Q: What is the target, and where is the site?

A: It is a putative Se/S carrier protein-like domain from Bacillota. The site spans a helix, several strands and nearby loops.

Q: The target sequence is: MKDLKHYVLMPNSAEAMKLYQKMQERGIQSTLAPTPREADHCCGVCILYEDADRKEDIRKIAELNGFKIDCLWDMENKDNPNRNKFC

The starting nanobody is: QVQLVESGGGLVQAGGSLRLSCAASGFTFPVWRMEWYRQAPGKEREGVAAIDTSGHGTRYADSVKGRFTISRDNAKNTVYLQMNSLKPEDTAVYYCNVIEKLGDYELKLYWGQGTQVTVSA

Computed backbone of the complex, before any changes:
Amino acid sequence: MKDLKHYVLMPNSAEAMKLYQKMQERGIQSTLAPTPREADHCCGVCILYEDADRKEDIRKIAELNGFKIDCLWDMENKDNPNRNKFC
Amino acid sequence: QVQLVESGGGLVQAGGSLRLSCAASGFTFPVWRMEWYRQAPGKEREGVAAIDTSGHGTRYADSVKGRFTISRDNAKNTVYLQMNSLKPEDTAVYYCNVIEKLGDYELKLYWGQGTQVTVSA
């Protein structure tokens, strides 16, 4: 199950930036990323994080800082060489 | 270097209009997404409007829908917010947010310093 991408879907870009910065402070490998179309989510900016084991840490960071997470959302990694449509 | 220059704020009476501008320089190509936010005293910063690279994918907060119009001029890398039928509730510092796409899975956000809009009764 290591071929998944892990996303944090946020209400807007400002909230995504705030949570992302706190995650960086705690050493959680992540980027601000375009929200995948498959997520069917209104905010175009989300957080892509690398380590699935950090999911509960992300929830705790958001709770401690009062940031609302819309959804912690996983999807199949489309960059897999056998299925890559994007270069 | 990247610079954001916001302009067009000021004092206006209720029912009036203002046009905010945010010029983004230091980018090689049209920026991926541009947004307007606002923050009233004692409140959290909130999204107002957003526009994609094409200029056709627009979004508005419910509170401004029908009154505010976001647009962009990709040749000038500038985003505009036309604010009509202004209300005292629209009083806030308005912030430009520019989003650069660095890769398929990496964005970088840039924020302006803000421009004050004050709507008197």
């Amino acid at each position: 199950m290591k071929d998944l991408k892990h996303y944090v879907l946020m209400p807007n870009s400002a909230e995504a930036m705030k949570l992302y910065q706190k995650m960086q402070e705690r050493g959680i490998q992540s980027t601000l990323a375009p929200t995948p179309r498959e997520a069917d989510h209104c905010c175009g900016v989300c957080i892509l994080y690398e380590d699935a084991d950090r999911k509960e840490d992300i929830r705790k960071i958001a709770e401690l800082n009062g940031f609302k997470i819309d959804c912690l959302w996983d999807m199949e990694n489309k960059d897999n060489p056998n299925r890559n449509k994007f270069c | 270097q990247v610079q954001l220059v916001e302009s067009g704020g000021g004092l206006v009476q209720a029912g009036g209009s203002l046009r905010l501008s945010c010029a983004a320089s230091g980018f090689t190509f049209p920026v991926w997404r541009m947004e307007w936010y606002r923050q009233a005293p004692g409140k959290e910063r909130e999204g107002v409007a957003a526009i994609d690279t094409s200029g056709h994918g627009t979004r508005y907060a419910d509170s401004v829908k029908g009154r505010f119009t976001i647009s962009r001029d990709n040749a000038k890398n500038t985003v505009y917010l036309q604010m009509n039928s202004l209300k005292p509730e629209d009083t806030a510092v308005y912030y430009c947010n520019v989003i650069e796409k660095l890769g398929d899975y990496e964005l970088k956000l840039y924020w302006g310093q803000g421009t004050q809009v004050t709507v008197s009764a």

How do they meet?

A: The binder's CDR3 lies along target L32, A33 and P34, while its framework Y37 and W111 meet the helix at target A14. Numbering is sequential, not by antibody convention. All structures and binding effects here come from computation, not measurement.

Q: Binder Y105 touches target K5 and L48, and L107 covers target L32 to P34 and V45. Would Y105Q/L107V bind less well?

A: No, it is predicted to bind better and becomes the current lead. Q105 loses K5, but both positions keep their backbone hydrogen bonds, to target T31 and L32. The smaller valine may allow a closer fit, since binder R33 and I99 now reach target G44 and V45.

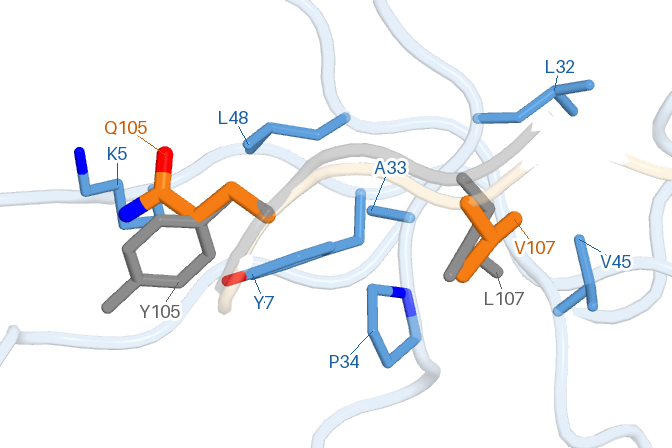
Y105Q/L107V near target K5, L32, P34 and L48, with old side chains gray, new ones orange and target residues blue. Each close-up shows one of several predicted models, with close polar atoms joined by dashes; the text follows the consensus of the predictions, so the two can differ.

Q: Binder N97 and D104 only graze target S13 and P34, respectively. Is N97D/D104Y a better binder?

A: No, it is predicted to be far poorer, with no reliable binding mode. Such light contacts don't explain the loss.

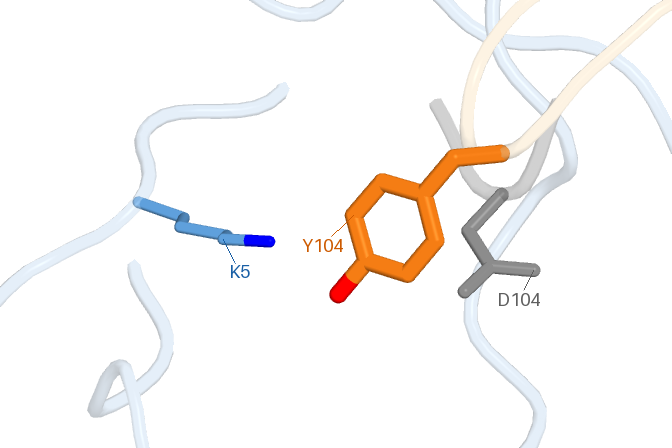
D104Y with target K5.

Q: Binder I99 and V107 both touch target V45. Does I99E/V107F weaken or strengthen association?

A: It greatly weakens predicted association, leaving the binder's placement uncertain. Charge beside a hydrophobic patch or the bulky ring could be responsible.

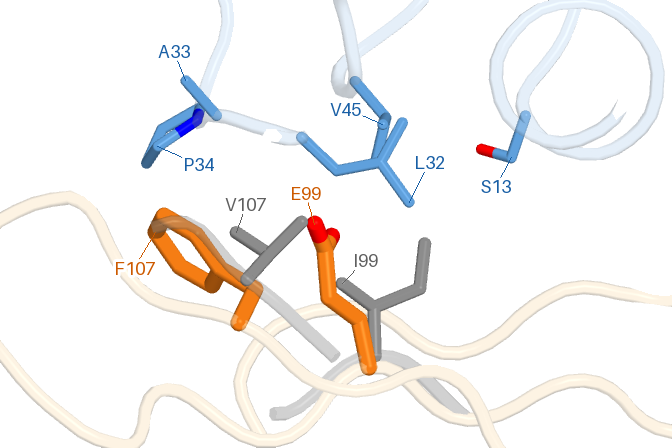
I99E/V107F laid onto the earlier design's pose, near target L32, P34 and V45.

Q: Binder G103 and E106 both skim target P34. Is G103Y/E106L expected to enhance or reduce affinity?

A: It is expected to reduce it. L106 meets target T31, but Y103 finds no lasting partner, so the added hydrophobic surface may stay largely exposed.

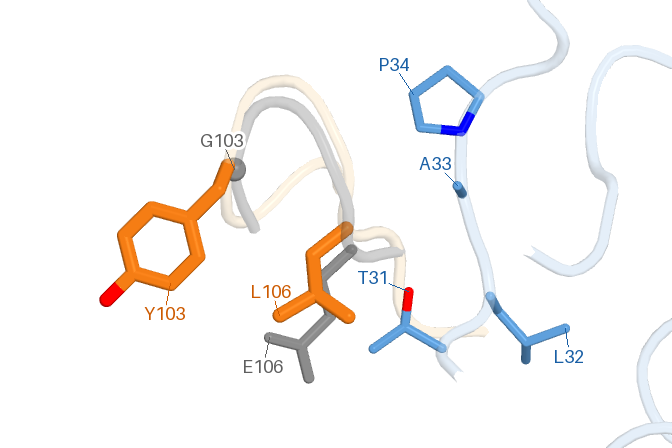
G103Y/E106L beside target T31 to P34.

Q: Binder Q105 touches target L48 and bonds to T31. Would Q105Y bind less well?

A: No, it is predicted to bind better and takes the lead. The ring regains target K5 and hydrogen-bonds to target D79, probably helped by its reach. Only L107V now separates this design from the start, so valine accounts for the overall gain.

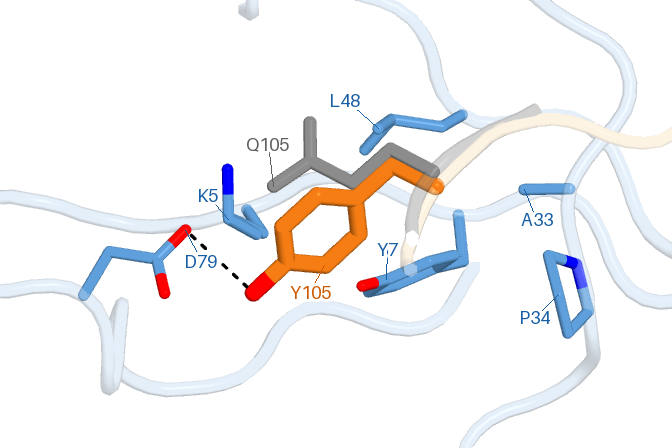
Q105Y among target K5, L48 and D79.

Q: Binder N97 and G103 hardly reach the target, while Y105 contacts target K5, T31, L48 and D79. Is N97Y/G103E/Y105N a better binder?

A: No, a poorer one by prediction. Y97 meets target S13 and A14, and E103 has no stable contact. N105 shifts to target P34, giving up the T31 bond, which suggests a displaced loop.

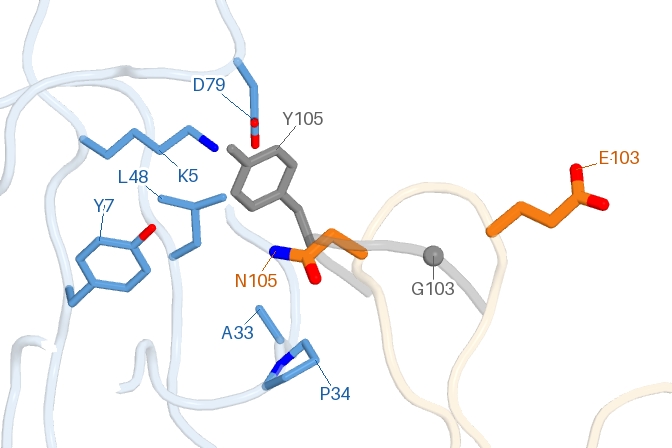
Y105N/G103E near target K5, P34, L48 and D79.

Q: Binder D104 and E106 lie loosely beside target P34. Does D104G/E106N weaken or strengthen association?

A: The prediction is much weaker association, with no dependable docking. The contacts don't say why, though glycine could loosen the loop.

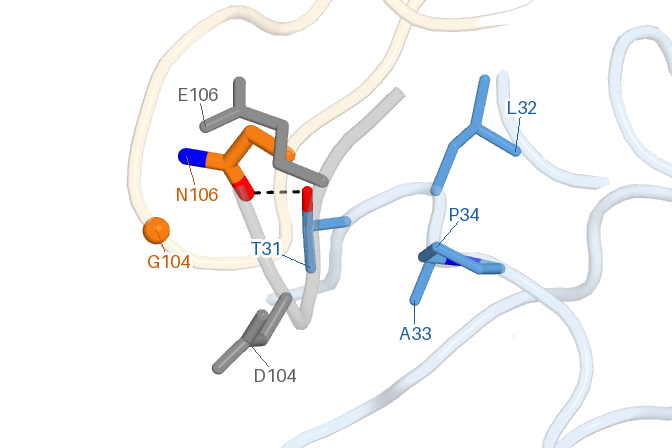
D104G/E106N alongside target T31 to P34.

Q: Framework G47 brushes target N12, and binder V107 bonds to target L32. Is G47Q/V107F likely to enhance or reduce affinity?

A: A large reduction is expected. Q47 rests against N12 and F107 covers valine's patch, but the backbone bond to L32 disappears, as does binder Y37's bond to target S13. The ring may prop the backbones apart.

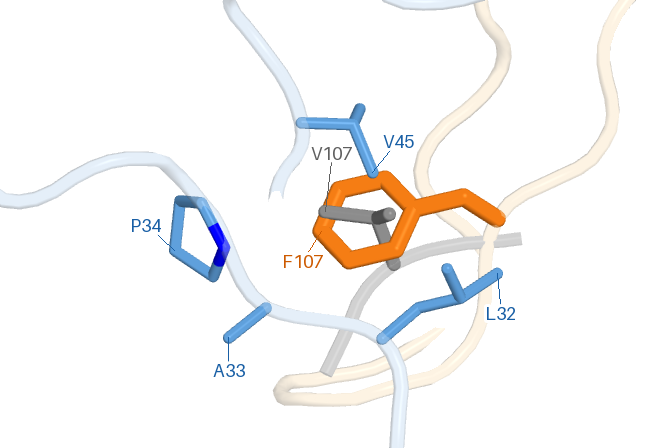
V107F against target L32, A33, P34 and V45.

Q: Binder Y105 lies by target K5, V107 by target L32, and L109 against target S13, M17 and V45. Would Y105R/V107I/L109T bind less well?

A: Yes, far less well in the prediction, which finds no convincing arrangement. Arginine might repel K5, isoleucine adds bulk and threonine covers less hydrophobic surface, but their effects can't be separated.

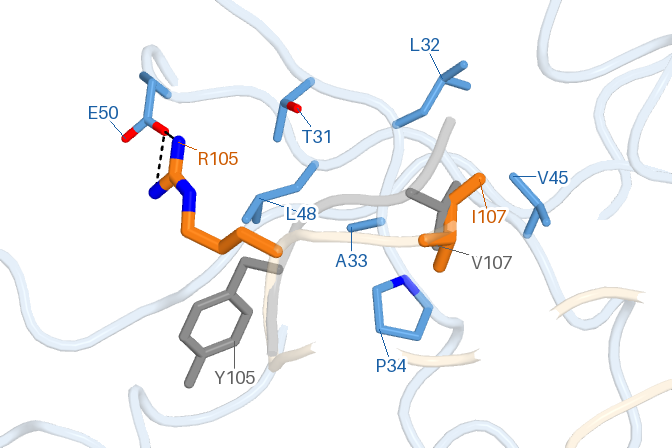
Y105R/V107I near target T31, L32, V45 and L48.

Q: Binder K101 and V107 lean on target P34, which D104 grazes. Is K101M/D104F/V107M a better binder?

A: No, it is predicted to be much poorer, and its position is unresolved. A longer side chain at 107 is one suspect, and replacing D104 is another.

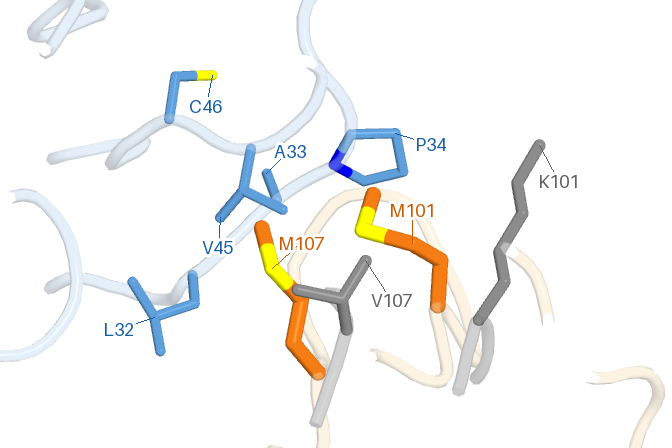
K101M/V107M laid onto the earlier design's pose, near target L32, P34 and V45.

Q: Binder G47 hardly meets target N12, while Y105 contacts target K5, T31, L48 and D79. Does G47Y/Y105N weaken or strengthen association?

A: It strengthens predicted association, giving a new lead. Y47 lies against N12, plausibly filling space that glycine leaves empty. N105 hydrogen-bonds to K5 and D79 and this time keeps T31 and L48, so its fit seems to depend on the accompanying mutations.

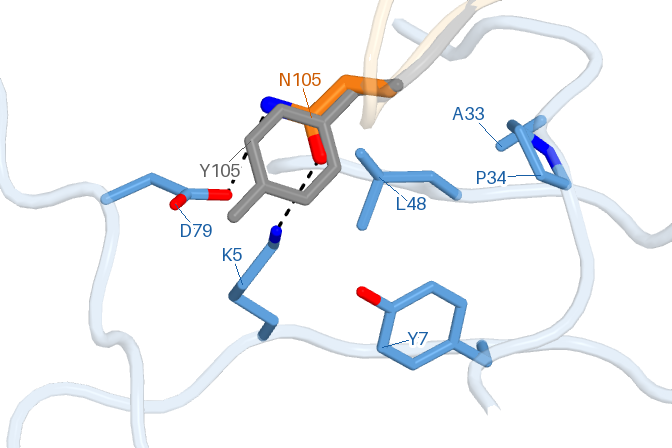
Y105N among target K5, L48 and D79.

Q: Binder V107 covers target L32 to P34 and V45. Should V107L enhance or reduce affinity?

A: It is expected to reduce it sharply. Leucine keeps those partners, but binder N105 loses its bonds to target K5 and D79, and binder R33 leaves target G44. The extra length probably pushes neighbors out of place.

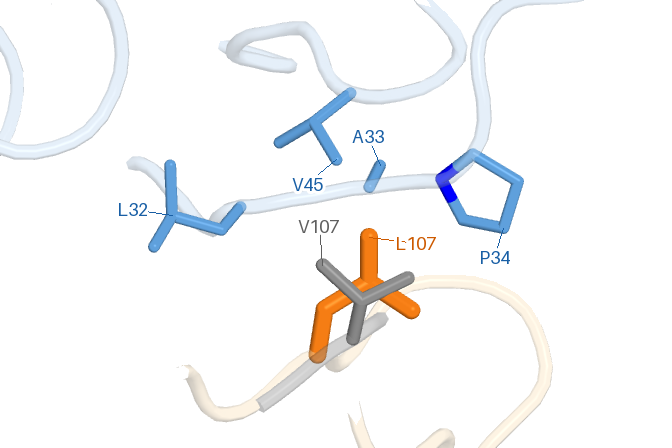
V107L against target L32, A33, P34 and V45.

Q: Binder D52 has no regular partner, G103 skims target P34, and N105 bonds to target K5 and D79. Would D52Y/G103S/N105Y bind less well?

A: No, it is predicted to bind better and becomes the current lead. Y52 brushes target G44, S103 still skims P34, and Y105 lies against target K5 and L48 without the D79 bond. Binder L109 gains target V45. Better packing may outweigh the lost bonds, though no mutation earns individual credit.

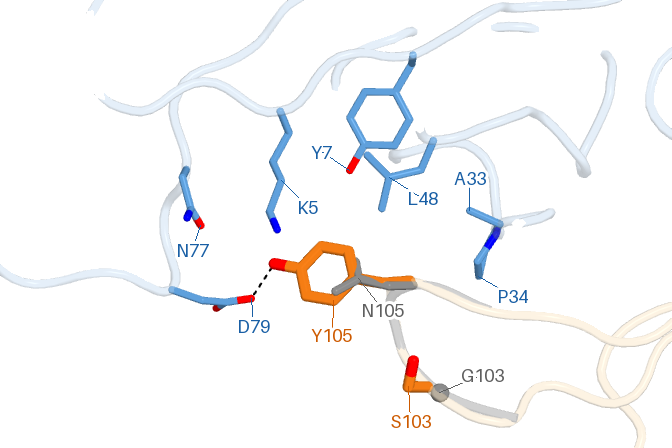
G103S/N105Y near target K5, P34, L48 and D79.

Q: Binder L109 sits against target S13, M17 and V45. Is L109D a better binder?

A: No, it is predicted to be far poorer, without a trustworthy complex. Burying a carboxylate against methionine and valine is probably costly.

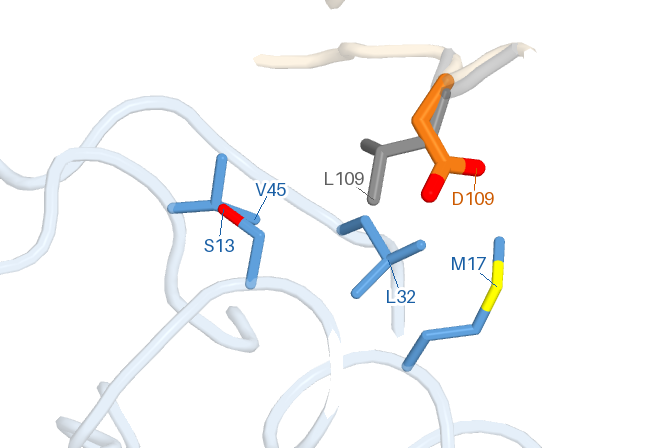
L109D laid onto the earlier design's pose, near target S13, M17 and V45.

Q: Binder K101 rests on target P34. Does K101Y weaken or strengthen association?

A: It is predicted to weaken it greatly. Y101 keeps P34 and bonds to target G44's backbone, but binder W32 loses both residues, and binder L109 loses target V45. The new ring appears to displace the tryptophan.

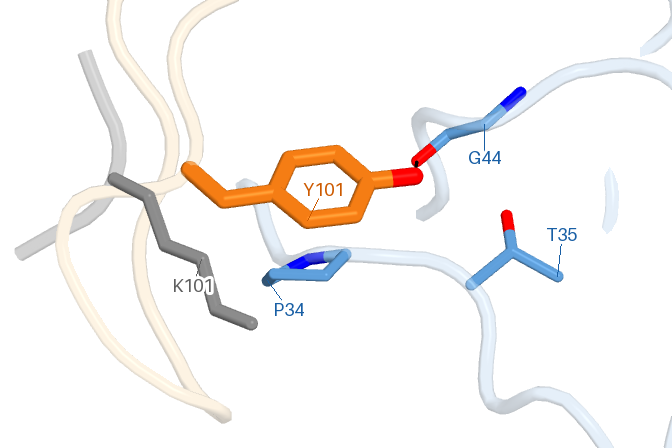
K101Y beside target P34, T35 and G44.

Q: Binder Y47 meets target N12, S54 has no consistent contact, and L109 touches target S13, M17 and V45. Is Y47G/S54D/L109F expected to enhance or reduce affinity?

A: It is expected to reduce it substantially. G47 scarcely reaches N12, D54 stays unpartnered, and binder W32 leaves target G44. F109 adds target L32, but may be too large, or may simply not offset losing Y47.

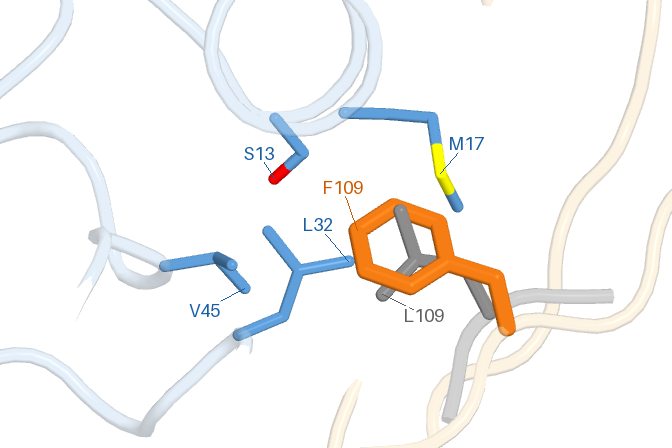
L109F among target S13, M17, L32 and V45.

Q: Binder I99 touches target V45, Y105 touches target K5 and L48, and E106 skirts target T31 to P34. Would I99Y/Y105L/E106Y bind less well?

A: Yes, much less well, as predicted. Y99 adds target G44 and Y106 meets T31, but L105 keeps only its backbone bond. Binder W32 and R33 both lose G44, perhaps crowded out by Y99.

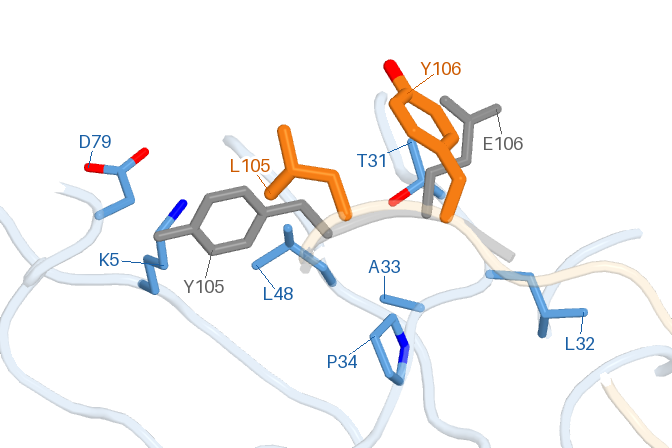
Y105L/E106Y near target K5, T31, P34 and L48.

Q: Binder Y105 and V107 make backbone bonds to target T31 and L32. Is Y105I/V107F a better binder?

A: No, it is predicted to be far poorer, and no clear binding geometry emerges. That fits crowding by phenylalanine, although isoleucine may contribute.

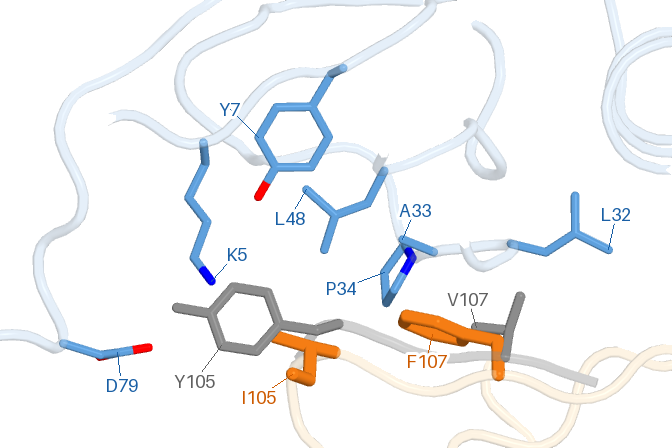
Y105I/V107F laid onto the earlier design's pose, near target K5, L32, P34 and L48.

Q: Which design is best overall?

A: The one carrying G47Y/D52Y/G103S/L107V relative to the start. It is predicted to bind far better, with a confidently modelled interface.

Its sequence is: QVQLVESGGGLVQAGGSLRLSCAASGFTFPVWRMEWYRQAPGKEREYVAAIYTSGHGTRYADSVKGRFTISRDNAKNTVYLQMNSLKPEDTAVYYCNVIEKLSDYEVKLYWGQGTQVTVSA

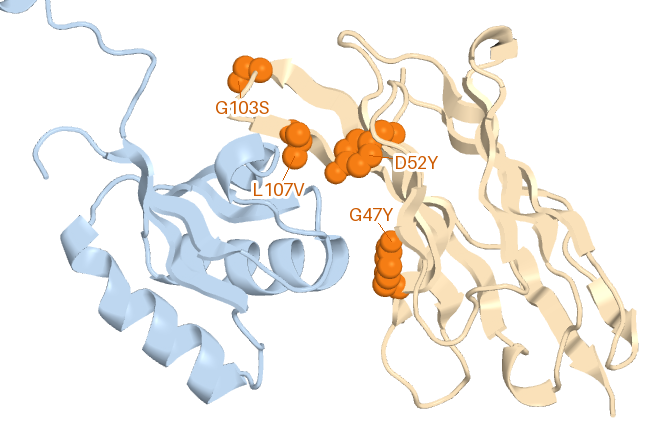
The final complex, with the target pale blue, the binder pale orange and side chains that differ from the start as orange spheres.

Q: What does this target want from a binder?

A: The predictions favor a CDR3 held by backbone bonds to target T31 and L32, with compact valine at binder position 107 and hydrophobic I99 and L109 around target V45. Binder position 105 suits tyrosine against target K5 and L48, or asparagine in some combinations.

They also favor keeping binder W32 on target P34 and G44, with K101 alongside. Binder Y47 covers target N12, although its benefit is never isolated. At the helix, binder E35 and Y37 supply hydrogen bonds, W111 covers target A14, and E44 forms a salt bridge with target K18, all untested by mutation.

In the binder, the predictions argue against anything larger than valine at 107, negative charge at 109, and rings that crowd W32. Replacing D104 or E106 also calls for caution, since every such design fares worse, though always with other mutations present.